The target is a DD-transpeptidase from Caudoviricetes, or possibly one domain of it: MDLLSIERIKTAHPSIRAKLLKDYTDANNKLGKGARLRLAYVYRSPQEQDLLYNRRPKITNAKGWQSIHNYGFAFDIVLLYDNDGNGTFEEASYSQIKDFDKDGLADWKEVTDLLKSRGWECGADWKKFKDAPHFQIPNAKNWREYKALIDAGKTITDNGIIYPKI

The starting binder is a 122-residue nanobody: QVQLVESGGGLVQAGGSLRLSCAASGLDISPYDLGWFRQAPGKEREFVAAIDLFGGTLYADSVKGRFTISRDNSKNTQYLQMNSLKPEDTAVYYCAAIPSFLVRPESLKEYWGQGTQVTVSS

In silico complex, binder last:
């Protein structure tokens, strides 16, 4: 298991942490020896979101508060590989066709199929503005609804992160 | 050639402090997440602390409140300030530079240091 990902799961909205940890673990266990699932992001602050919005070339259309990541209900995946067998996972890849364990299935598909089977919504399936690494809770509310909860003081605070109370 | 080199390790009495440094060469750390991991004899490697490119930090529960990670991009270096050290903190400490940003090329490399020994005597 990827140690950084385990810590990042603790930044998810408190209501989904246990499920995310279990589903991350099961998805990572689909990968062969020498491949590992990493959560590249879970929570992203509104300030971080603004920095991403302003990055060129353009990466996102979402300003601060306008991403489900800003409320702890989303995560992004990346695959890590130990290409030299030394126990360090030195390559990060978003390849959707790589088959490191040579089992006839792309590593990306093995992970994403499991995550979708657990009810996570995948950004690769969106009709517009596809985001293949992105996952989030099913039936996420519009960001304005989550922001309104925060503005009204209907919040949970944990480790300096403010989440909407649902 | 990319190198991450840890320094500042050594022997210290319980309750003491150490400051670890991890200097990078051949790599600009600015677009990386940075982290510290440790491995005690006979134990699996464990997470200690991380700092993202925005300055956001994560700490293992066992070190929270005692350890502080920081970065200085102008010196291409990250630091781990370790206060109130305990014998249980005895380990080899490894620094890492981890690709973290939403710019997602097909393959990005993660870099690791060779480790520095920290020994906390009772």
């Amino acid at each position: 298991m990827d140690l950084l990902s385990i810590e990042r799961i603790k930044t998810a909205h408190p209501s989904i942490r246990a499920k995310l940890l279990k589903d991350y673990t099961d998805a990572n266990n689909k990968l062969g020896k020498g491949a590992r699932l990493r959560l590249a992001y879970v929570y992203r602050s509104p300030q971080e979101q603004d920095l991403l919005y302003n990055r060129r070339p353009k990466i996102t259309n979402a300003k601060g508060w306008q991403s489900i990541h800003n409320y702890g209900f989303a995560f992004d995946i990346v695959l890590l590989y130990d290409n030299d067998g030394n126990g360090t996972f030195e390559e990060a890849s978003y390849s959707q066709i790589k088959d490191f364990d040579k089992d006839g299935l792309a590593d990306w598909k093995e992970v994403t199929d499991l995550l979708k089977s657990r009810g996570w919504e995948c950004g690769a399936d969106w009709k517009k503005f596809k985001d293949a690494p992105h996952f989030q809770i099913p039936n996420a509310k519009n960001w304005r609804e989550y922001k309104a909860l925060i503005d009204a003081g209907k919040t949970i605070t944990d480790n300096g992160i403010i989440y909407p109370k649902i | 050639q990319v190198q991450l080199v840890e320094s500042g390790g050594g022997l210290v009495q319980a309750g003491g402090s150490l400051r670890l440094s991890c200097a990078a060469s051949g790599l600009d750390i600015s677009p990386y997440d940075l982290g510290w991991f440790r491995q005690a004899p006979g134990k699996e490697r464990e997470f200690v602390a991380a700092i993202d490119l925005f300055g956001g930090t994560l700490y293992a529960d066992s070190v929270k409140g005692r350890f502080t990670i920081s970065r200085d991009n102008s010196k291409n270096t990250q630091y781990l300030q370790m206060n109130s050290l305990k014998p249980e903190d005895t380990a080899v400490y490894y620094c890492a530079a981890i690709p973290s940003f939403l710019v997602r090329p097909e393959s990005l490399k993660e870099y690791w240091g060779q480790g520095t020994q920290v020994t906390v005597s009772s």

The site spans helical target residues, including L3, L4, E7, R8, E48, L51 and L52, and strands and loops carrying R38, Y41, T88 to Y94 and D131. The nanobody, numbered sequentially rather than by an antibody scheme, meets it with its three CDR loops and part of its framework. All structures here are predicted, and every outcome is computed from their interfaces rather than measured. Each variant is compared with the reference, the best design so far.

Variant E110Y has a far lower predicted affinity than the starting reference. In CDR3, E110 forms a salt bridge with target R38 and lies against target E90, to which it is also hydrogen bonded backbone to backbone. The tyrosine variant cannot be placed reliably, perhaps because the ring is too bulky for this polar spot.

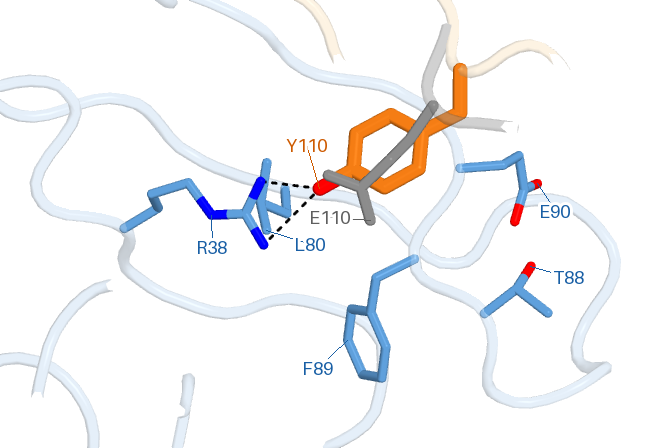
E110Y near target R38, T88 and E90, with the old side chain gray, the new one orange and target residues blue. Each close-up shows one of several predicted models, with close polar atoms joined by dashes; a bond that most other predictions lack is treated as absent in the text.

With E110Q, predicted binding comes out stronger. Glutamine keeps the contacts with target E90, trades the salt bridge for a hydrogen bond to R38 and adds one to the backbone of T88, which binder W112 now engages too. The amide probably suits because it retains glutamate's size, can donate hydrogen bonds and brings no negative charge near E90. This variant becomes the reference.

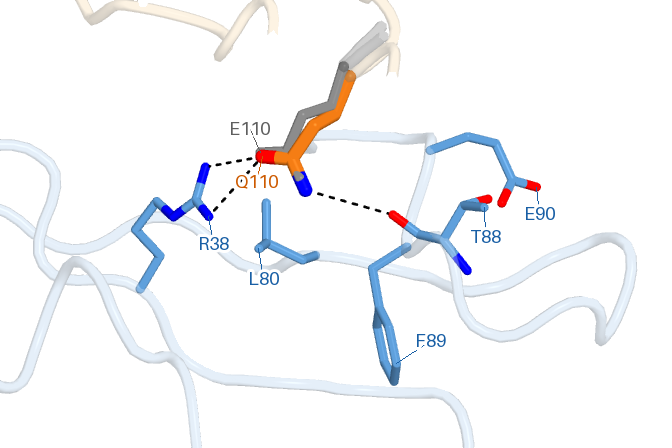
E110Q with target R38, T88, F89 and E90.

The F54K variant is predicted to bind much worse and is dropped. F54, in CDR2, rests against target E48, L51 and L52, whereas lysine leaves the complex without a dependable model. Although a positive charge might seem to complement E48, the leucines apparently need a nonpolar partner.

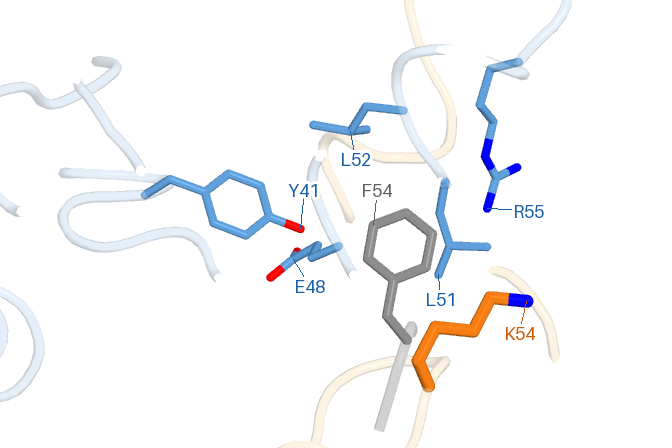
F54K with target E48, L51, L52 and R55.

The combination D52T+G56L+I98D is modelled as a far looser binder. In the reference, D52 and G56 of CDR2 lie near target E48, and I98 of CDR3 contacts target L4. No credible binding mode emerges for the variant. An aspartate against leucine is a plausible liability, but the mutations cannot be judged separately.

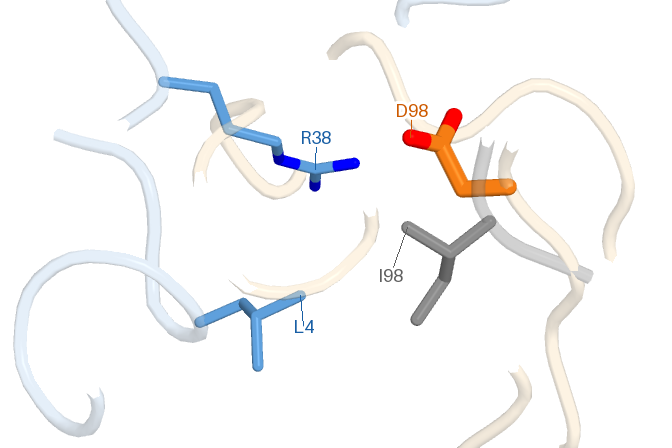
I98D near target L4 and R38, with the variant laid onto the earlier design's pose.

Once L53N+F101W+R104H is introduced, the predicted interaction weakens sharply, and its geometry becomes uncertain. Binder L53 only grazes target Y41, but F101 sits against target Y41, L52 and I59, while R104 lies along Y94 and P133 and pairs with D131. Histidine would probably forfeit that salt bridge and tryptophan might crowd its neighbours, though neither effect is isolated.

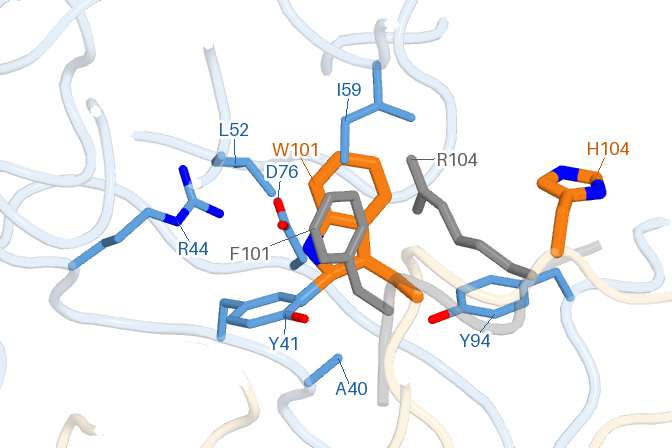
F101W and R104H with target Y41, L52, I59, D76 and Y94.

D52S is predicted to bind much more tightly. The aspartate holds a negative charge close to target E48, whereas serine hydrogen bonds to it, so a likely repulsion gives way to an attraction. Elsewhere, binder F101 gains contact with target A40 and Y94, and Q110 with target F89. The reference now carries D52S+E110Q.

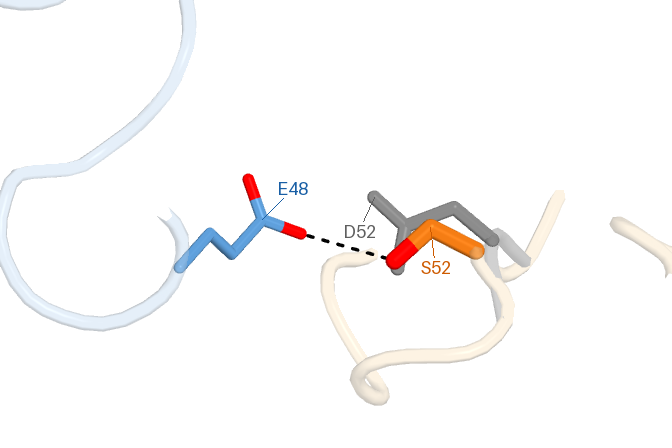
D52S beside target E48.

For L58V+I98R+F101Y, computed affinity is far lower, and the nanobody has no well-defined placement. The mutations shorten the CDR2 leucine lying across target E7 and R8, put a charge beside target L4, and add a hydroxyl to the ring contacting target A40, Y41, D76 and Y94. Any of them could be responsible.

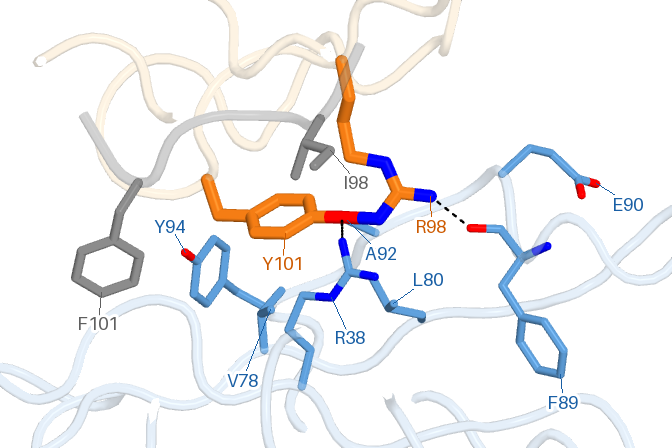
F101Y and I98R with target R38, L80, F89, A92 and Y94.

With F54L, predicted binding is about equal to that of the reference. Leucine still covers target E48, L51 and L52, although it loses R55, and some contacts of binder F101 and Q110 lapse. Taken with the lysine result, this suggests that position 54 needs hydrophobic character but not a ring. The reference keeps phenylalanine.

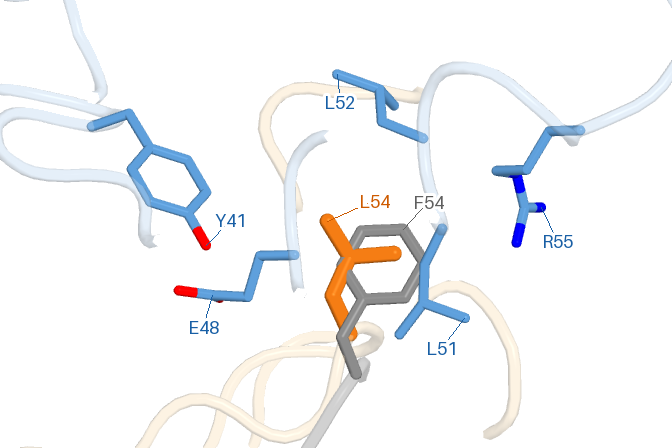
F54L with target E48, L51, L52 and R55.

The G56M variant brings neither a predicted gain nor a loss, and is not retained. The glycine backbone hydrogen bonds to target E48, while methionine leans on that residue instead, and binder Q110 loses touch with target F89. One interaction with E48 seems to compensate for the other.

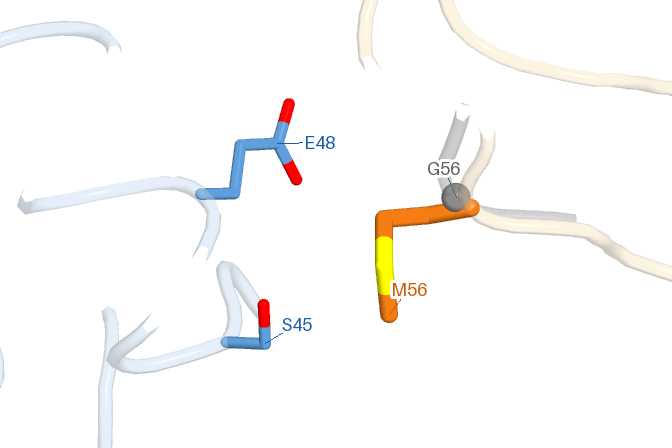
G56M with target S45 and E48.

L58D yields a much looser binder in the model, with no trustworthy arrangement of the complex. Leucine lies across target E7 and R8, presumably against their nonpolar stems. Aspartate would remove that cover and bring a like charge toward E7, costs that the nearby R8 apparently cannot offset.

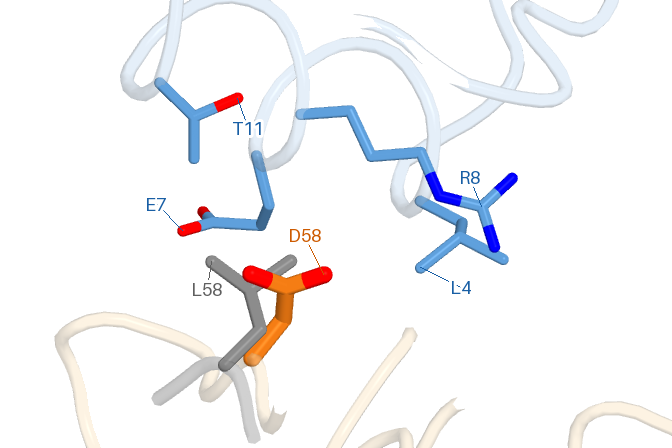
L58D with target L4, E7, R8 and T11.

Once D33N is introduced, the computed interaction weakens greatly. D33, in CDR1, forms a salt bridge with target R8, but asparagine only brushes R8 and Y41. Binder Q110 also loses contacts with target T88 and F89. Since the two side chains are nearly the same shape, the charge is probably what matters, in contrast to position 110.

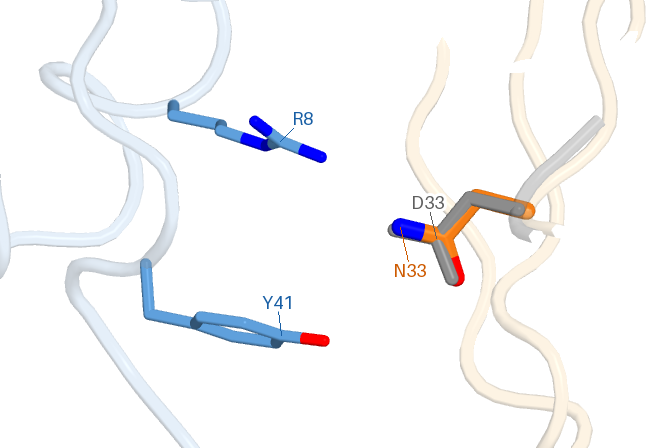
D33N with target R8 and Y41.

Y59T is predicted to bind much as the reference does, and is set aside. Both side chains at this CDR2 position make only marginal contact with target E7, so the ring appears to contribute little.

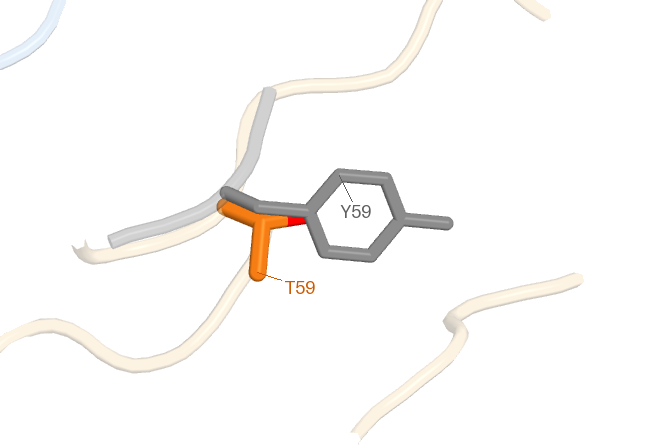
Y59T, with no target residue close enough to be drawn.

Variant A50Y has a lower predicted affinity. Alanine, in CDR2, scarcely reaches target L4, whereas tyrosine presses against it and hydrogen bonds to R8. However, binder F47 loses its own contact with L4, and Q110 loses its bonds to the target backbone at T88 and F89. The larger residue may gain local contacts by unsettling the wider interface.

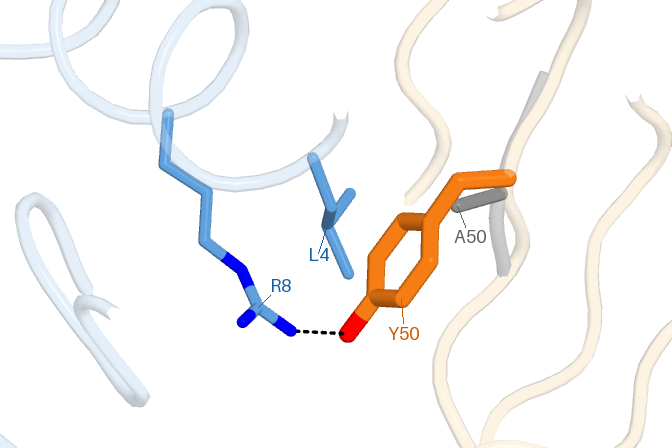
A50Y with target L4 and R8.

With F101I, modelled binding comes out about the same. Isoleucine keeps target Y41 and picks up L52, while giving up A40, D76 and Y94. A smaller hydrophobic residue thus seems sufficient here, although the reference retains F101.

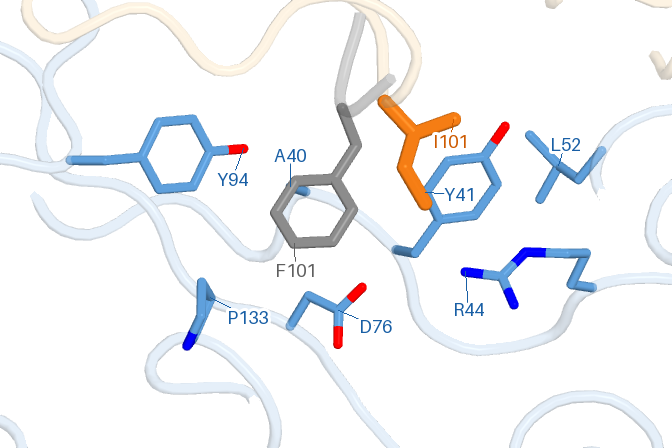
F101I with target A40, Y41, L52, D76 and Y94.

The F54L+I98L+P105V variant is predicted to bind better and becomes the reference. Binder L54 again covers target E48, L51 and L52, L98 only skims target L4 and R38, and CDR3 position 105 has no persistent contact before or after. Binder F101 gains target L52 but loses A40 and Y94, and Q110 loses its side-on contact with F89. These contacts do not explain the gain. F54L alone is neutral, so the CDR3 mutations or the combination may matter, but no single one can be credited.

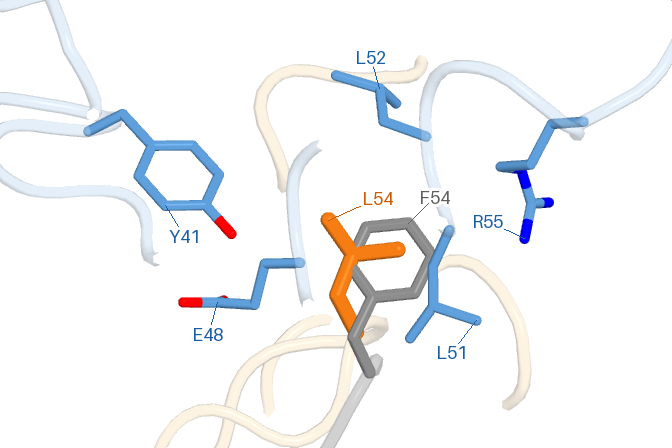
F54L, as part of F54L+I98L+P105V, with target E48, L51 and L52.

S52P is modelled as a looser binder than this reference. Proline cannot supply serine's hydrogen bond to target E48 and makes no lasting contact. Binder L58 also parts from target E7 and R8, and K64 from N159, while E106 and Q110 gain contact with target S95 and F89. The missing hydroxyl and a constrained CDR2 backbone may both contribute.

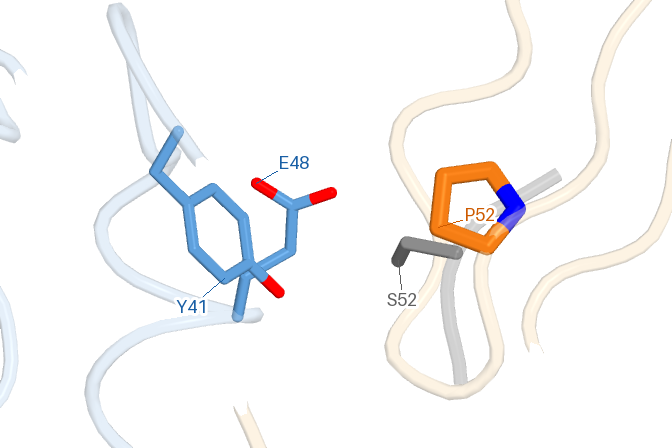
S52P near target Y41 and E48.

Once L58M+E106W+L108F is introduced, predicted binding weakens markedly. Methionine preserves the contacts with target E7 and R8. In CDR3, W106 just reaches target A92, where E106 has no steady partner, and F108 keeps the backbone hydrogen bond to A92. The contacts offer no clear reason for the decline.

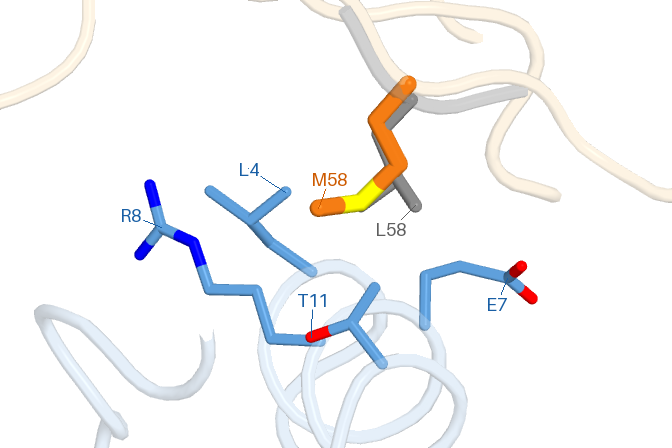
L58M with target L4, E7, R8 and T11.

The best design is therefore D52S+F54L+I98L+P105V+E110Q, which has a confidently modelled interface and is predicted to bind far better than the starting nanobody: QVQLVESGGGLVQAGGSLRLSCAASGLDISPYDLGWFRQAPGKEREFVAAISLLGGTLYADSVKGRFTISRDNSKNTQYLQMNSLKPEDTAVYYCAALPSFLVRVESLKQYWGQGTQVTVSS

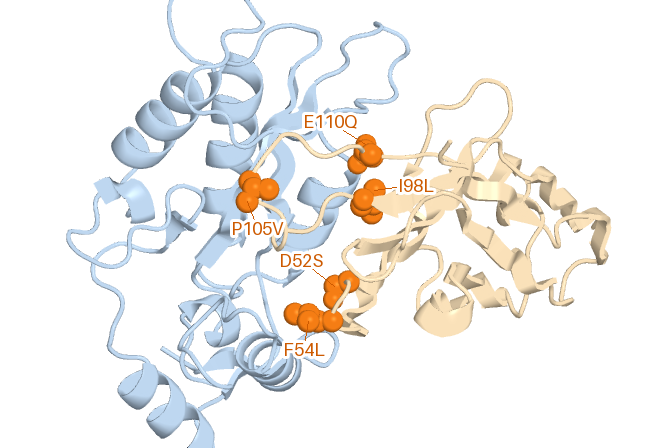
The final complex, with the target pale blue, the binder pale orange and side chains that differ from the start as orange spheres.

Against this target, the predictions favor a negative charge at binder position 33 to pair with target R8, a small hydrogen-bond donor at 52 for target E48, and a neutral amide at 110 for target R38 and the T88 to E90 loop. They favor hydrophobic residues at 54, against target L51 and L52, at 58, across E7 and R8, and at 101, beside Y41. Phenylalanine and leucine serve about equally at 54, as do phenylalanine and isoleucine at 101, while positions 56 and 59 allow some latitude. L98 and V105 are supported only together with L54. The modelled interface also includes binder F37 and F47 on target L3 and L4, and salt bridges from binder D61 and R104 to target K10 and D131, none of them tested singly. The predictions argue against aspartate or proline at 52, lysine at 54, aspartate at 58, loss of the charge at 33, and bulky tyrosine at 50 or 110.